Side-chain choices in a nanobody against a YopX domain protein

The target was a YopX protein domain-containing protein from Lactobacillaceae: MNYRNGRKINVGDILWAKAARWIVTDNYQMRLIGKEMEFTQTILPAFVEYVGNVHENPELLEADK

The starting binder was a nanobody of 114 residues: QVQLVESGGGLVQVGGSLRLSCVVSGSVSNILATGWYRQAPGKRREMVADIWSSGTTYYAGSVKGRFTISRDNAKKTSYLQMNNVKPEDTGVYYCRLIEFLLYWGQGTQVTVSS

Computed backbone of the complex, before any changes:
């Protein structure tokens, strides 16, 4: 499964979609970041923006005020 | 609220072993992933290892083959087994649930002595 630009979708990718940040799960869904509630949705590759990956950019999980 | 407490740090000899623990408490229904990170003085915080709900693990290249991440879901605890430690492993070690935006706590200090 690839993003619209042909980049492969990997576990731990951080995405921007629906005015929020999401993380790609190990069963290739996207889970909302930063909430204590679990929200998991199907990845629609044409409608998500790749931001980075937690294994390369762990700072992307930093809490902001 | 969700809290994480790191423990098990201390002084360890070069080539020795140490096991770190991360205990999760609070209202958490499904943990996606737990990660271990470290920071040495004057350096950026770096990923060490993480373990995902399927059991999949990832390791930084500098620790692969020496460190092992594991978990005990019944205890909501993850472990980082550090073997054959080197001076460059010195630093403060932190754990996090990858899907939560948490402040970095104090962590647990690991100091590798020669």
């Amino acid at each position: 499964m690839n993003y619209r630009n042909g980049r492969k979708i990997n576990v731990g990718d951080i995405l921007w979609a629906k005015a929020a940040r999401w993380i790609v799960t190990d069963n290739y869904q996207m889970r909302l970041i930063g909430k204590e509630m679990e929200f998991t949705q199907t990845i629609l590759p044409a409608f998500v923006e790749y931001v980075g990956n937690v294994h390369e950019n762990p700072e992307l999980l930093e809490a902001d005020k | 609220q969700v809290q994480l407490v790191e423990s098990g740090g201390g002084l360890v000899q070069v080539g020795g072993s140490l096991r770190l623990s991360c205990v999760v408490s609070g209202s958490v229904s499904n943990i996606l992933a737990t990660g271990w990170y470290r920071q040495a003085p004057g350096k950026r915080r770096e990923m060490v290892a993480d373990i995902w709900s399927s059991g999949t693990t990832y390791y930084a290249g500098s620790v692969k083959g020496r460190f092992t991440i594991s978990r005990d879901n019944a205890k909501k605890t993850s472990y980082l087994q550090m073997n054959n430690v080197k001076p460059e492993d010195t630093g403060v070690y932190y754990c996090r649930l990858i899907e939560f935006l948490l402040y970095w706590g104090q962590g647990t200090q690991v100091t590798v002595s020669s």

The site combined strand residues such as the target's I23, T25 and R31, loops bearing V11, D26, G34 to E38 and H55, and helical residues including P58 and L61. The binder met it with all three CDR loops and part of its framework. Numbering runs sequentially along each chain, without an antibody scheme.

All structures and binding effects here were predicted from modelled interfaces, and none was measured. Each candidate was made from, and compared with, the incumbent, the best design up to that point.

Introduced into the binder, Y58K+L101P lowered the predicted affinity. In CDR2, Y58 had rested against the target's V11 and H55, whereas lysine reached only H55. In CDR3, proline kept the target's I33 and L61 but lost G34 and A63. Either loss could have mattered, and the starting design remained the incumbent.

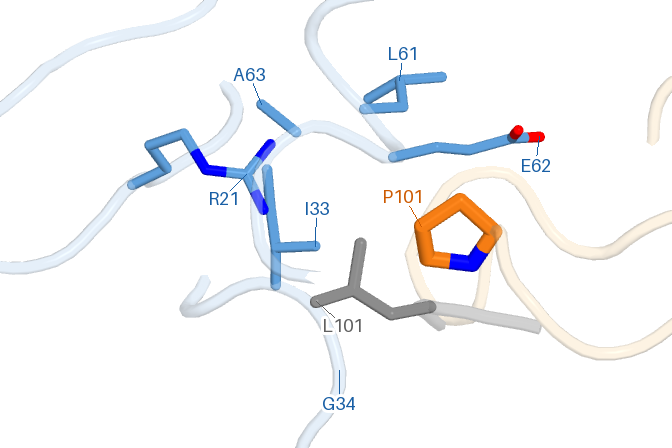
L101P near the target's I33, G34, L61 and A63, with the old side chain gray, the new one orange and target residues blue. Throughout, dashed lines are the polar contacts of just the one model drawn; some don't hold up in repeat predictions, and the text doesn't count them.

Our model suggested that Y58F enhanced recognition of the target. Phenylalanine kept the contacts with the target's V11 and H55, and the binder's nearby T56 gained a hydrogen bond to the target's D26. The tyrosine hydroxyl was apparently dispensable, and a less polar ring may have suited the valine better. This candidate became the incumbent.

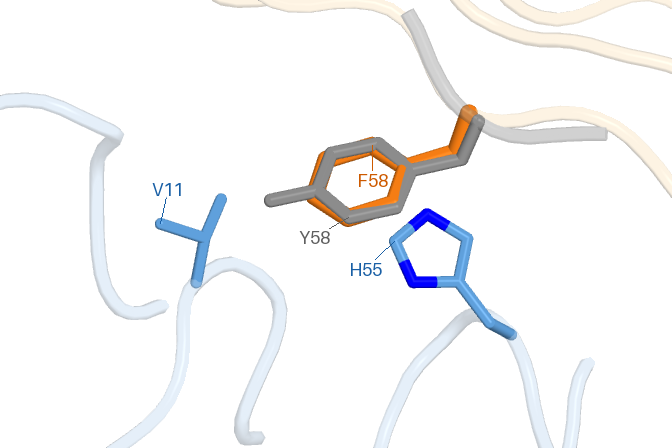
Y58F beside the target's V11 and H55.

With I98T, the binder was predicted to hold the target less firmly. This CDR3 isoleucine had leaned on the target's I23, while threonine found no lasting partner. A smaller, polar side chain probably covered that hydrophobic spot poorly, and the mutation was dropped.

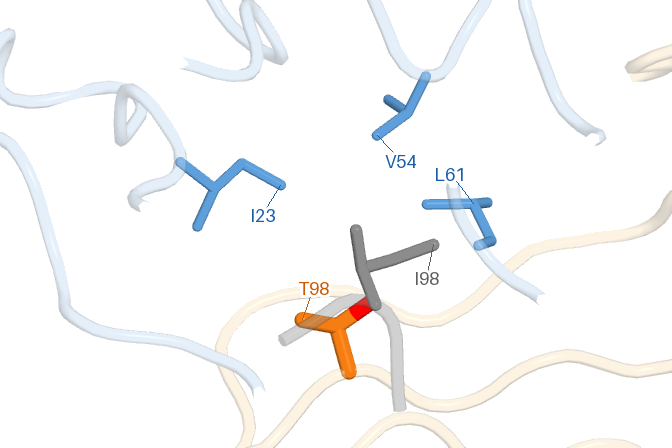
I98T with the target's I23, V54 and L61.

Introducing W52Y+F100S severely compromised the computed affinity. In CDR2, W52 had spanned the target's V11, G12, I23, T25 and D26. Tyrosine hydrogen-bonded to the target's H55 but gave up G12, I23 and T25. In CDR3, serine replaced the phenylalanine's packing along the target's G34 to E36 with just a backbone hydrogen bond to G34. The new bonds seemed poor compensation for the lost surface.

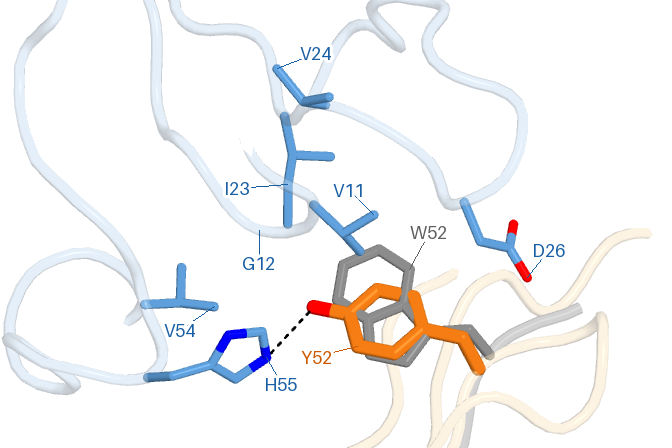
W52Y among the target's V11, G12, I23, D26 and H55.

The model indicated that S27G+F58V greatly hindered recognition. The CDR1 serine had only grazed the target's E36, and glycine made no steady contact. Valine at 58 kept the target's H55 but fell short of V11. That looked the larger loss, although glycine could also have loosened CDR1.

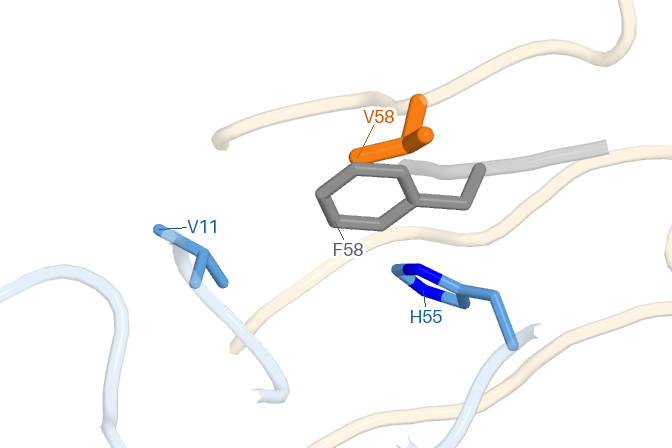
F58V beside the target's V11 and H55.

With F58S+L102M, the predicted hold was much weaker. Methionine in CDR3 lay against the target's V54 and L61, where leucine had only brushed L61. Serine at 58, however, lost the target's V11 and nearly lost H55, and the binder's S53 stopped bonding to the target's D26. Any benefit from methionine was apparently outweighed.

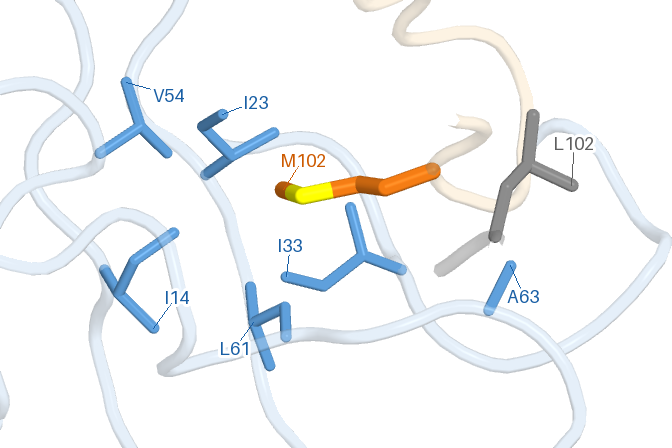
L102M near the target's V54 and L61, with the old binder laid onto the new pose.

Introduced together, L32N+L101I reduced the expected affinity. In CDR1, L32 had covered the target's T25 and R31, but polar asparagine retained only R31. Isoleucine at 101 touched the target's I33 and L61, as leucine had. The binder's T56 also let go of the target's D26. The contacts pointed toward position 32 without isolating it.

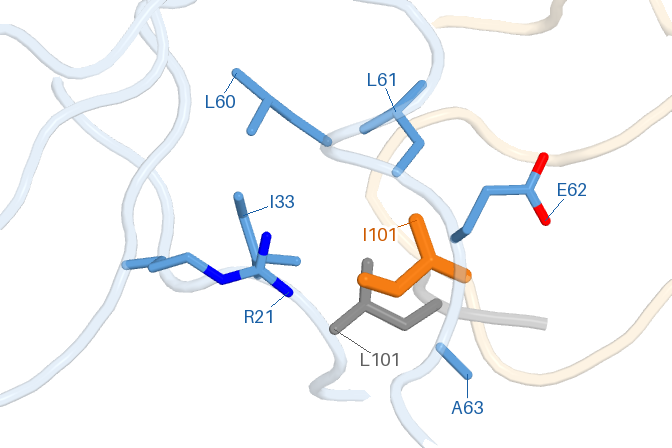
L101I near the target's I33 and L61.

Our model suggested that S53D+I98L strongly hindered recognition. The CDR2 serine had hydrogen-bonded to the target's D26, and aspartate lost that bond while bringing a negative charge near another. Leucine at 98 only skimmed the target's I23 and L61. Repulsion was a plausible cause, but the pairing left leucine's own effect unknown.

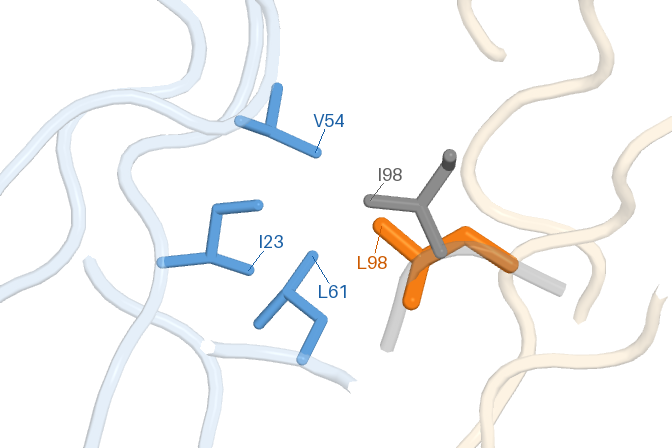
I98L with the target's I23, V54 and L61.

With I98W, the modelled binder held the target less firmly. Tryptophan kept the target's I23 and added I33, V54 and L61, so the contacts did not explain the decline. The bulky ring may have been awkward to accommodate. Touching more residues did not guarantee a better design.

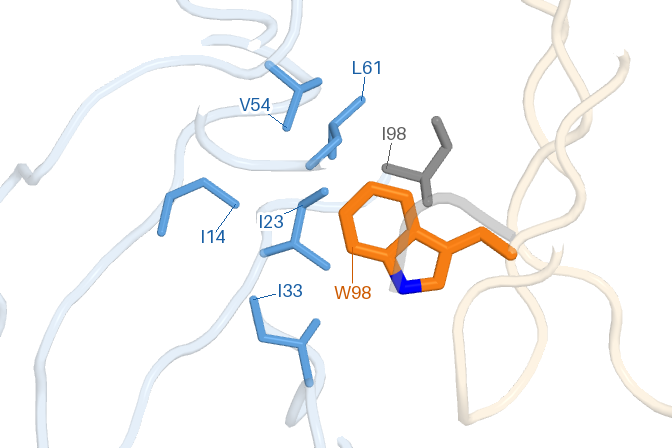
I98W among the target's I23, I33, V54 and L61.

Once introduced, W52F+I98V compromised the predicted affinity. Phenylalanine kept the target's V11, G12 and D26 but no longer reached I23 or T25. Valine also left the target's I23, making only glancing contact with V54 and L61. Both smaller side chains had withdrawn from the same strand, and the binder's L32 picking up that isoleucine apparently did not compensate.

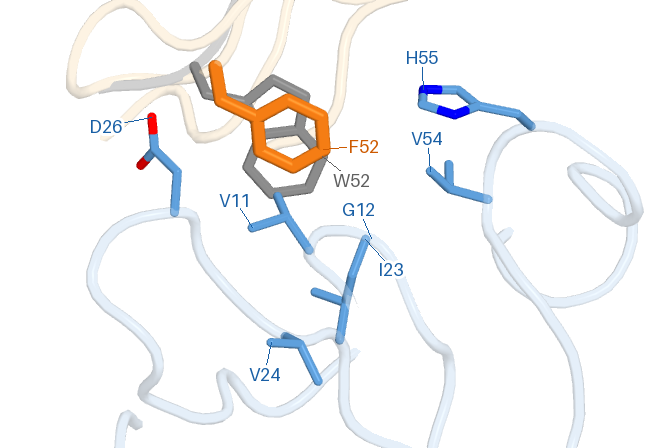
W52F among the target's V11, G12, I23 and D26.

By the model's estimate, L32D+F58L badly hindered recognition. The complex could not be placed reliably, so no new contacts could be read. The pair put a charge where leucine had covered the target's T25 and R31 and removed the ring beside its V11 and H55, and either might have been responsible.

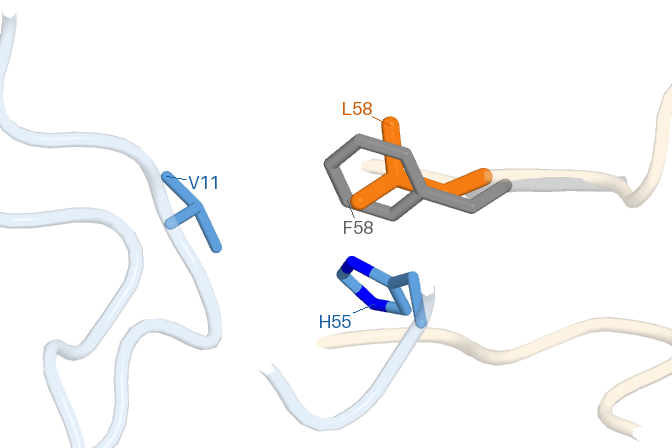
F58L with the target's V11 and H55.

With E99Y+L102A, the binder was expected to hold the target more firmly. In CDR3, E99 had formed a salt bridge with the target's R31 and a backbone hydrogen bond with G34. Tyrosine traded these for packing and a hydrogen bond with the target's E38. Alanine at 102 settled against the target's L61 and bonded to it backbone to backbone, perhaps because a small side chain allowed a closer approach. Neither could be credited alone, and both joined Y58F in the new incumbent.

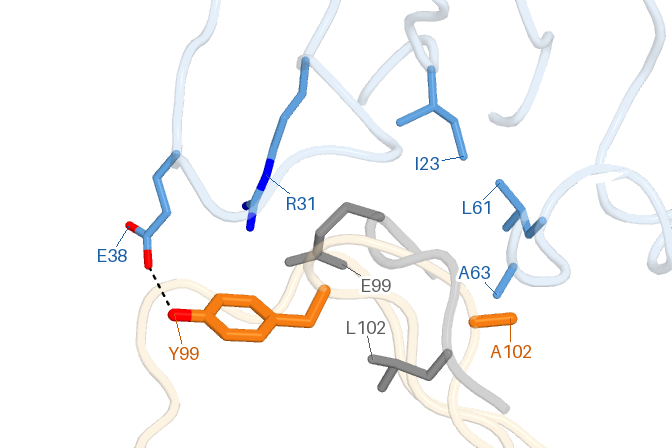
E99Y and L102A near the target's R31, E38 and L61.

Introduced into that binder, I98L+F100M improved the predicted affinity. Leucine kept the target's I23 but released L61. Methionine preserved the backbone bond to the target's G34 and the contacts from E36 to E38, while the binder's L101 took up the target's K35 and E36. Flexible methionine may have let the loops fit together better, although A102 lost its backbone bond. Both mutations entered the incumbent, so leucine at 98 was acceptable in this setting.

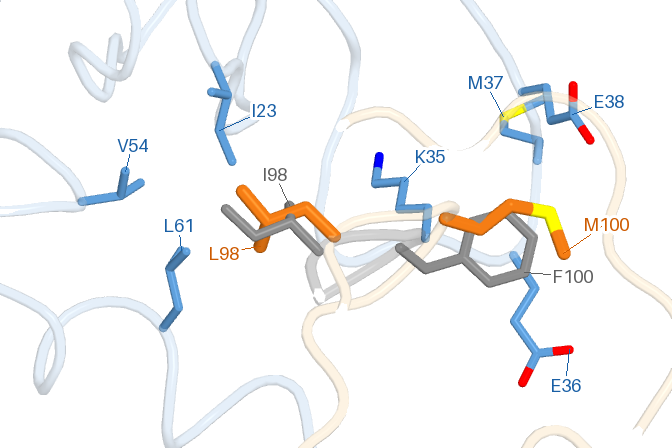
F100M and I98L near the target's I23, K35 to E38, and L61.

Our model suggested that S53K+T56D sharply hindered recognition. Both CDR2 residues had hydrogen-bonded to the target's D26. Lysine, despite its opposite charge, hardly reached that aspartate, while the new D56 placed a like charge close to it. The site seemed to prefer short, neutral hydrogen-bond donors.

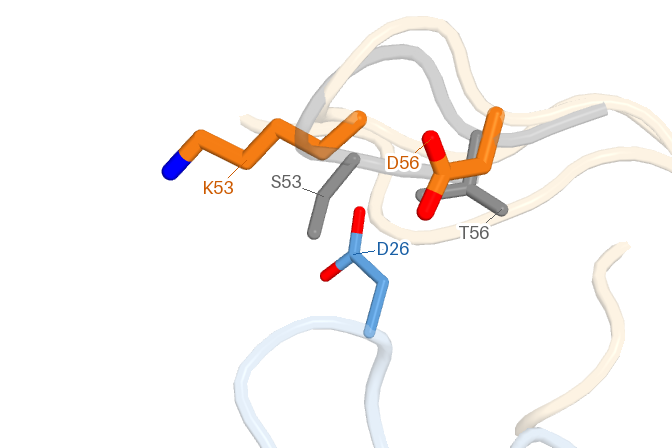
T56D and S53K around the target's D26.

With S29R, the binder was predicted to hold the target about as firmly. The CDR1 serine had hydrogen-bonded to the target's E38, whereas arginine only brushed it and formed no salt bridge. This contact appeared to matter little, and the incumbent kept serine.

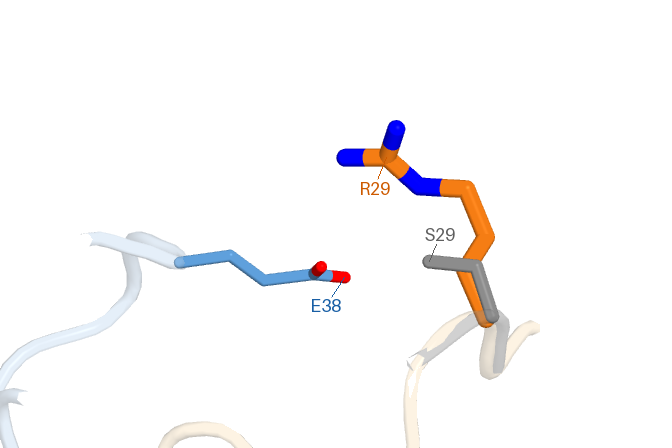
S29R beside the target's E38.

Introducing S54Q+G55R into CDR2 lowered the computed affinity. Glutamine kept the backbone bond to the target's D26, but merely lay against D26 and N27 where the serine side chain had hydrogen-bonded to both. Arginine, like the glycine before it, scarcely met D26. The binder's L32 and L98 also left the target's I23, hinting at a wider disturbance.

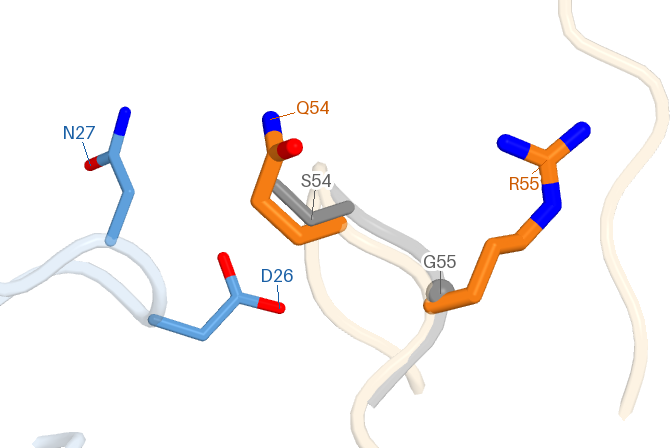
S54Q and G55R near the target's D26 and N27.

The model indicated that W52Y+S53A hindered recognition. Tyrosine again bonded to the target's H55 while giving up G12, I23 and T25, and here V54 too. The binder's D50 lost its own bond to that histidine, and alanine had no hydroxyl to offer the target's D26. Both packing and hydrogen bonding had thinned, so the cost could not be apportioned.

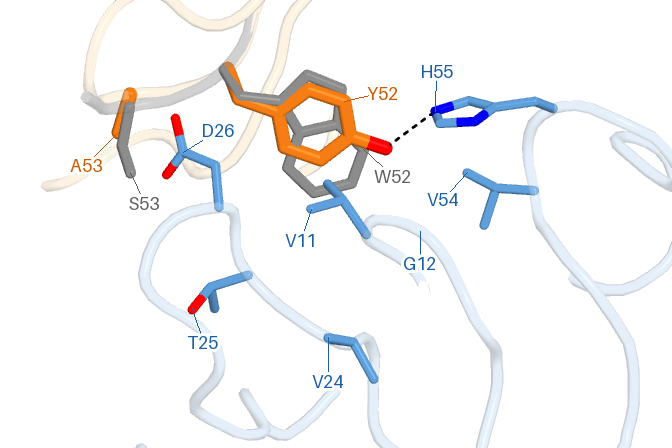
W52Y and S53A near the target's V11, G12, T25, D26, V54 and H55.

With W52I+L101R, the predicted hold was far weaker, and no dependable arrangement of the complex emerged. Isoleucine removed the broad tryptophan ring, while arginine replaced a leucine that had lain along the target's G34, K35 and E36. Lost coverage or an ill-placed charge could have been the cause.

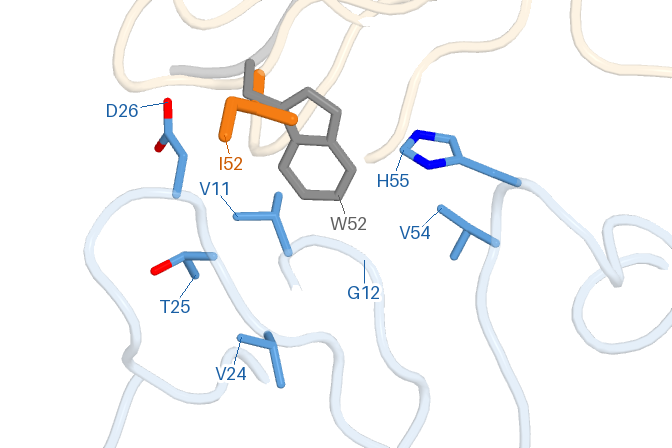
W52I near the target's V11, G12, T25 and D26, with the variant laid onto the earlier design's pose.

Introduced alone, F58I greatly compromised the predicted affinity. Isoleucine kept the target's V11 but lost H55. The binder's W52 picked up that histidine, while its L32 and L98 parted from the target's I23. Hydrophobicity alone seemed insufficient at 58, where a flat ring could bridge both partners.

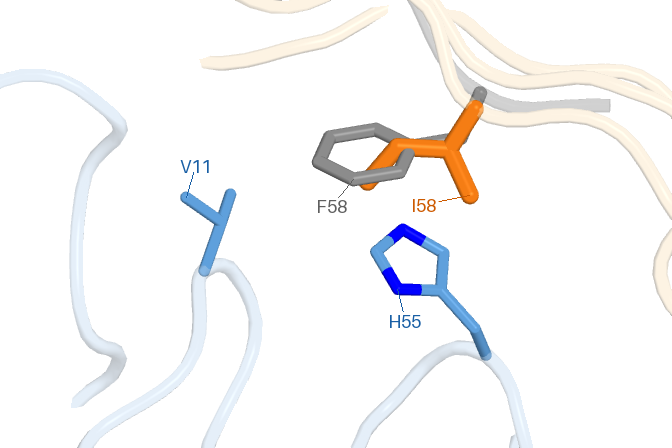
F58I beside the target's V11 and H55.

The best design overall carried Y58F+I98L+E99Y+F100M+L102A. Its predicted binding was far better than that of the start, and its interface was modelled with confidence.

Its sequence was: QVQLVESGGGLVQVGGSLRLSCVVSGSVSNILATGWYRQAPGKRREMVADIWSSGTTFYAGSVKGRFTISRDNAKKTSYLQMNNVKPEDTGVYYCRLLYMLAYWGQGTQVTVSS

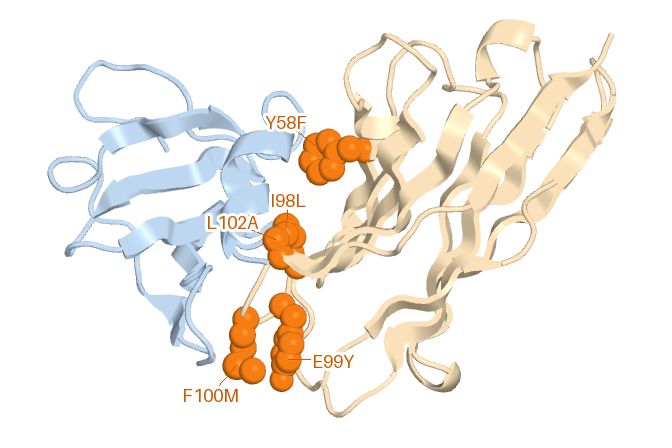
The whole final complex, with the target pale blue, the binder pale orange and the side chains that differ from the start as orange spheres.

For this target, the predictions favored an interface anchored by two aromatic residues in CDR2. Phenylalanine at binder position 58 bridged the target's V11 and H55, and every candidate without a ring there fared worse. Tryptophan at 52 covered the surface around the target's V11, G12, I23 and T25, although its replacements were tested only in pairs. Around the target's D26, the favored designs kept small hydroxyl side chains at binder positions 53, 54 and 56.

The predictions also favored leucine at binder position 32 and a medium aliphatic residue at 98, both against the target's I23, with threonine too small or polar at 98 and tryptophan perhaps too large. The preferred CDR3 continued with Y99, M100 and L101 along the target's G34 to E38 loop and a small A102 at its L61, though these were never tested singly. The changes to avoid were shrinking the aromatic anchors, making the hydrophobic contacts polar, and placing acids or long side chains beside the target's D26.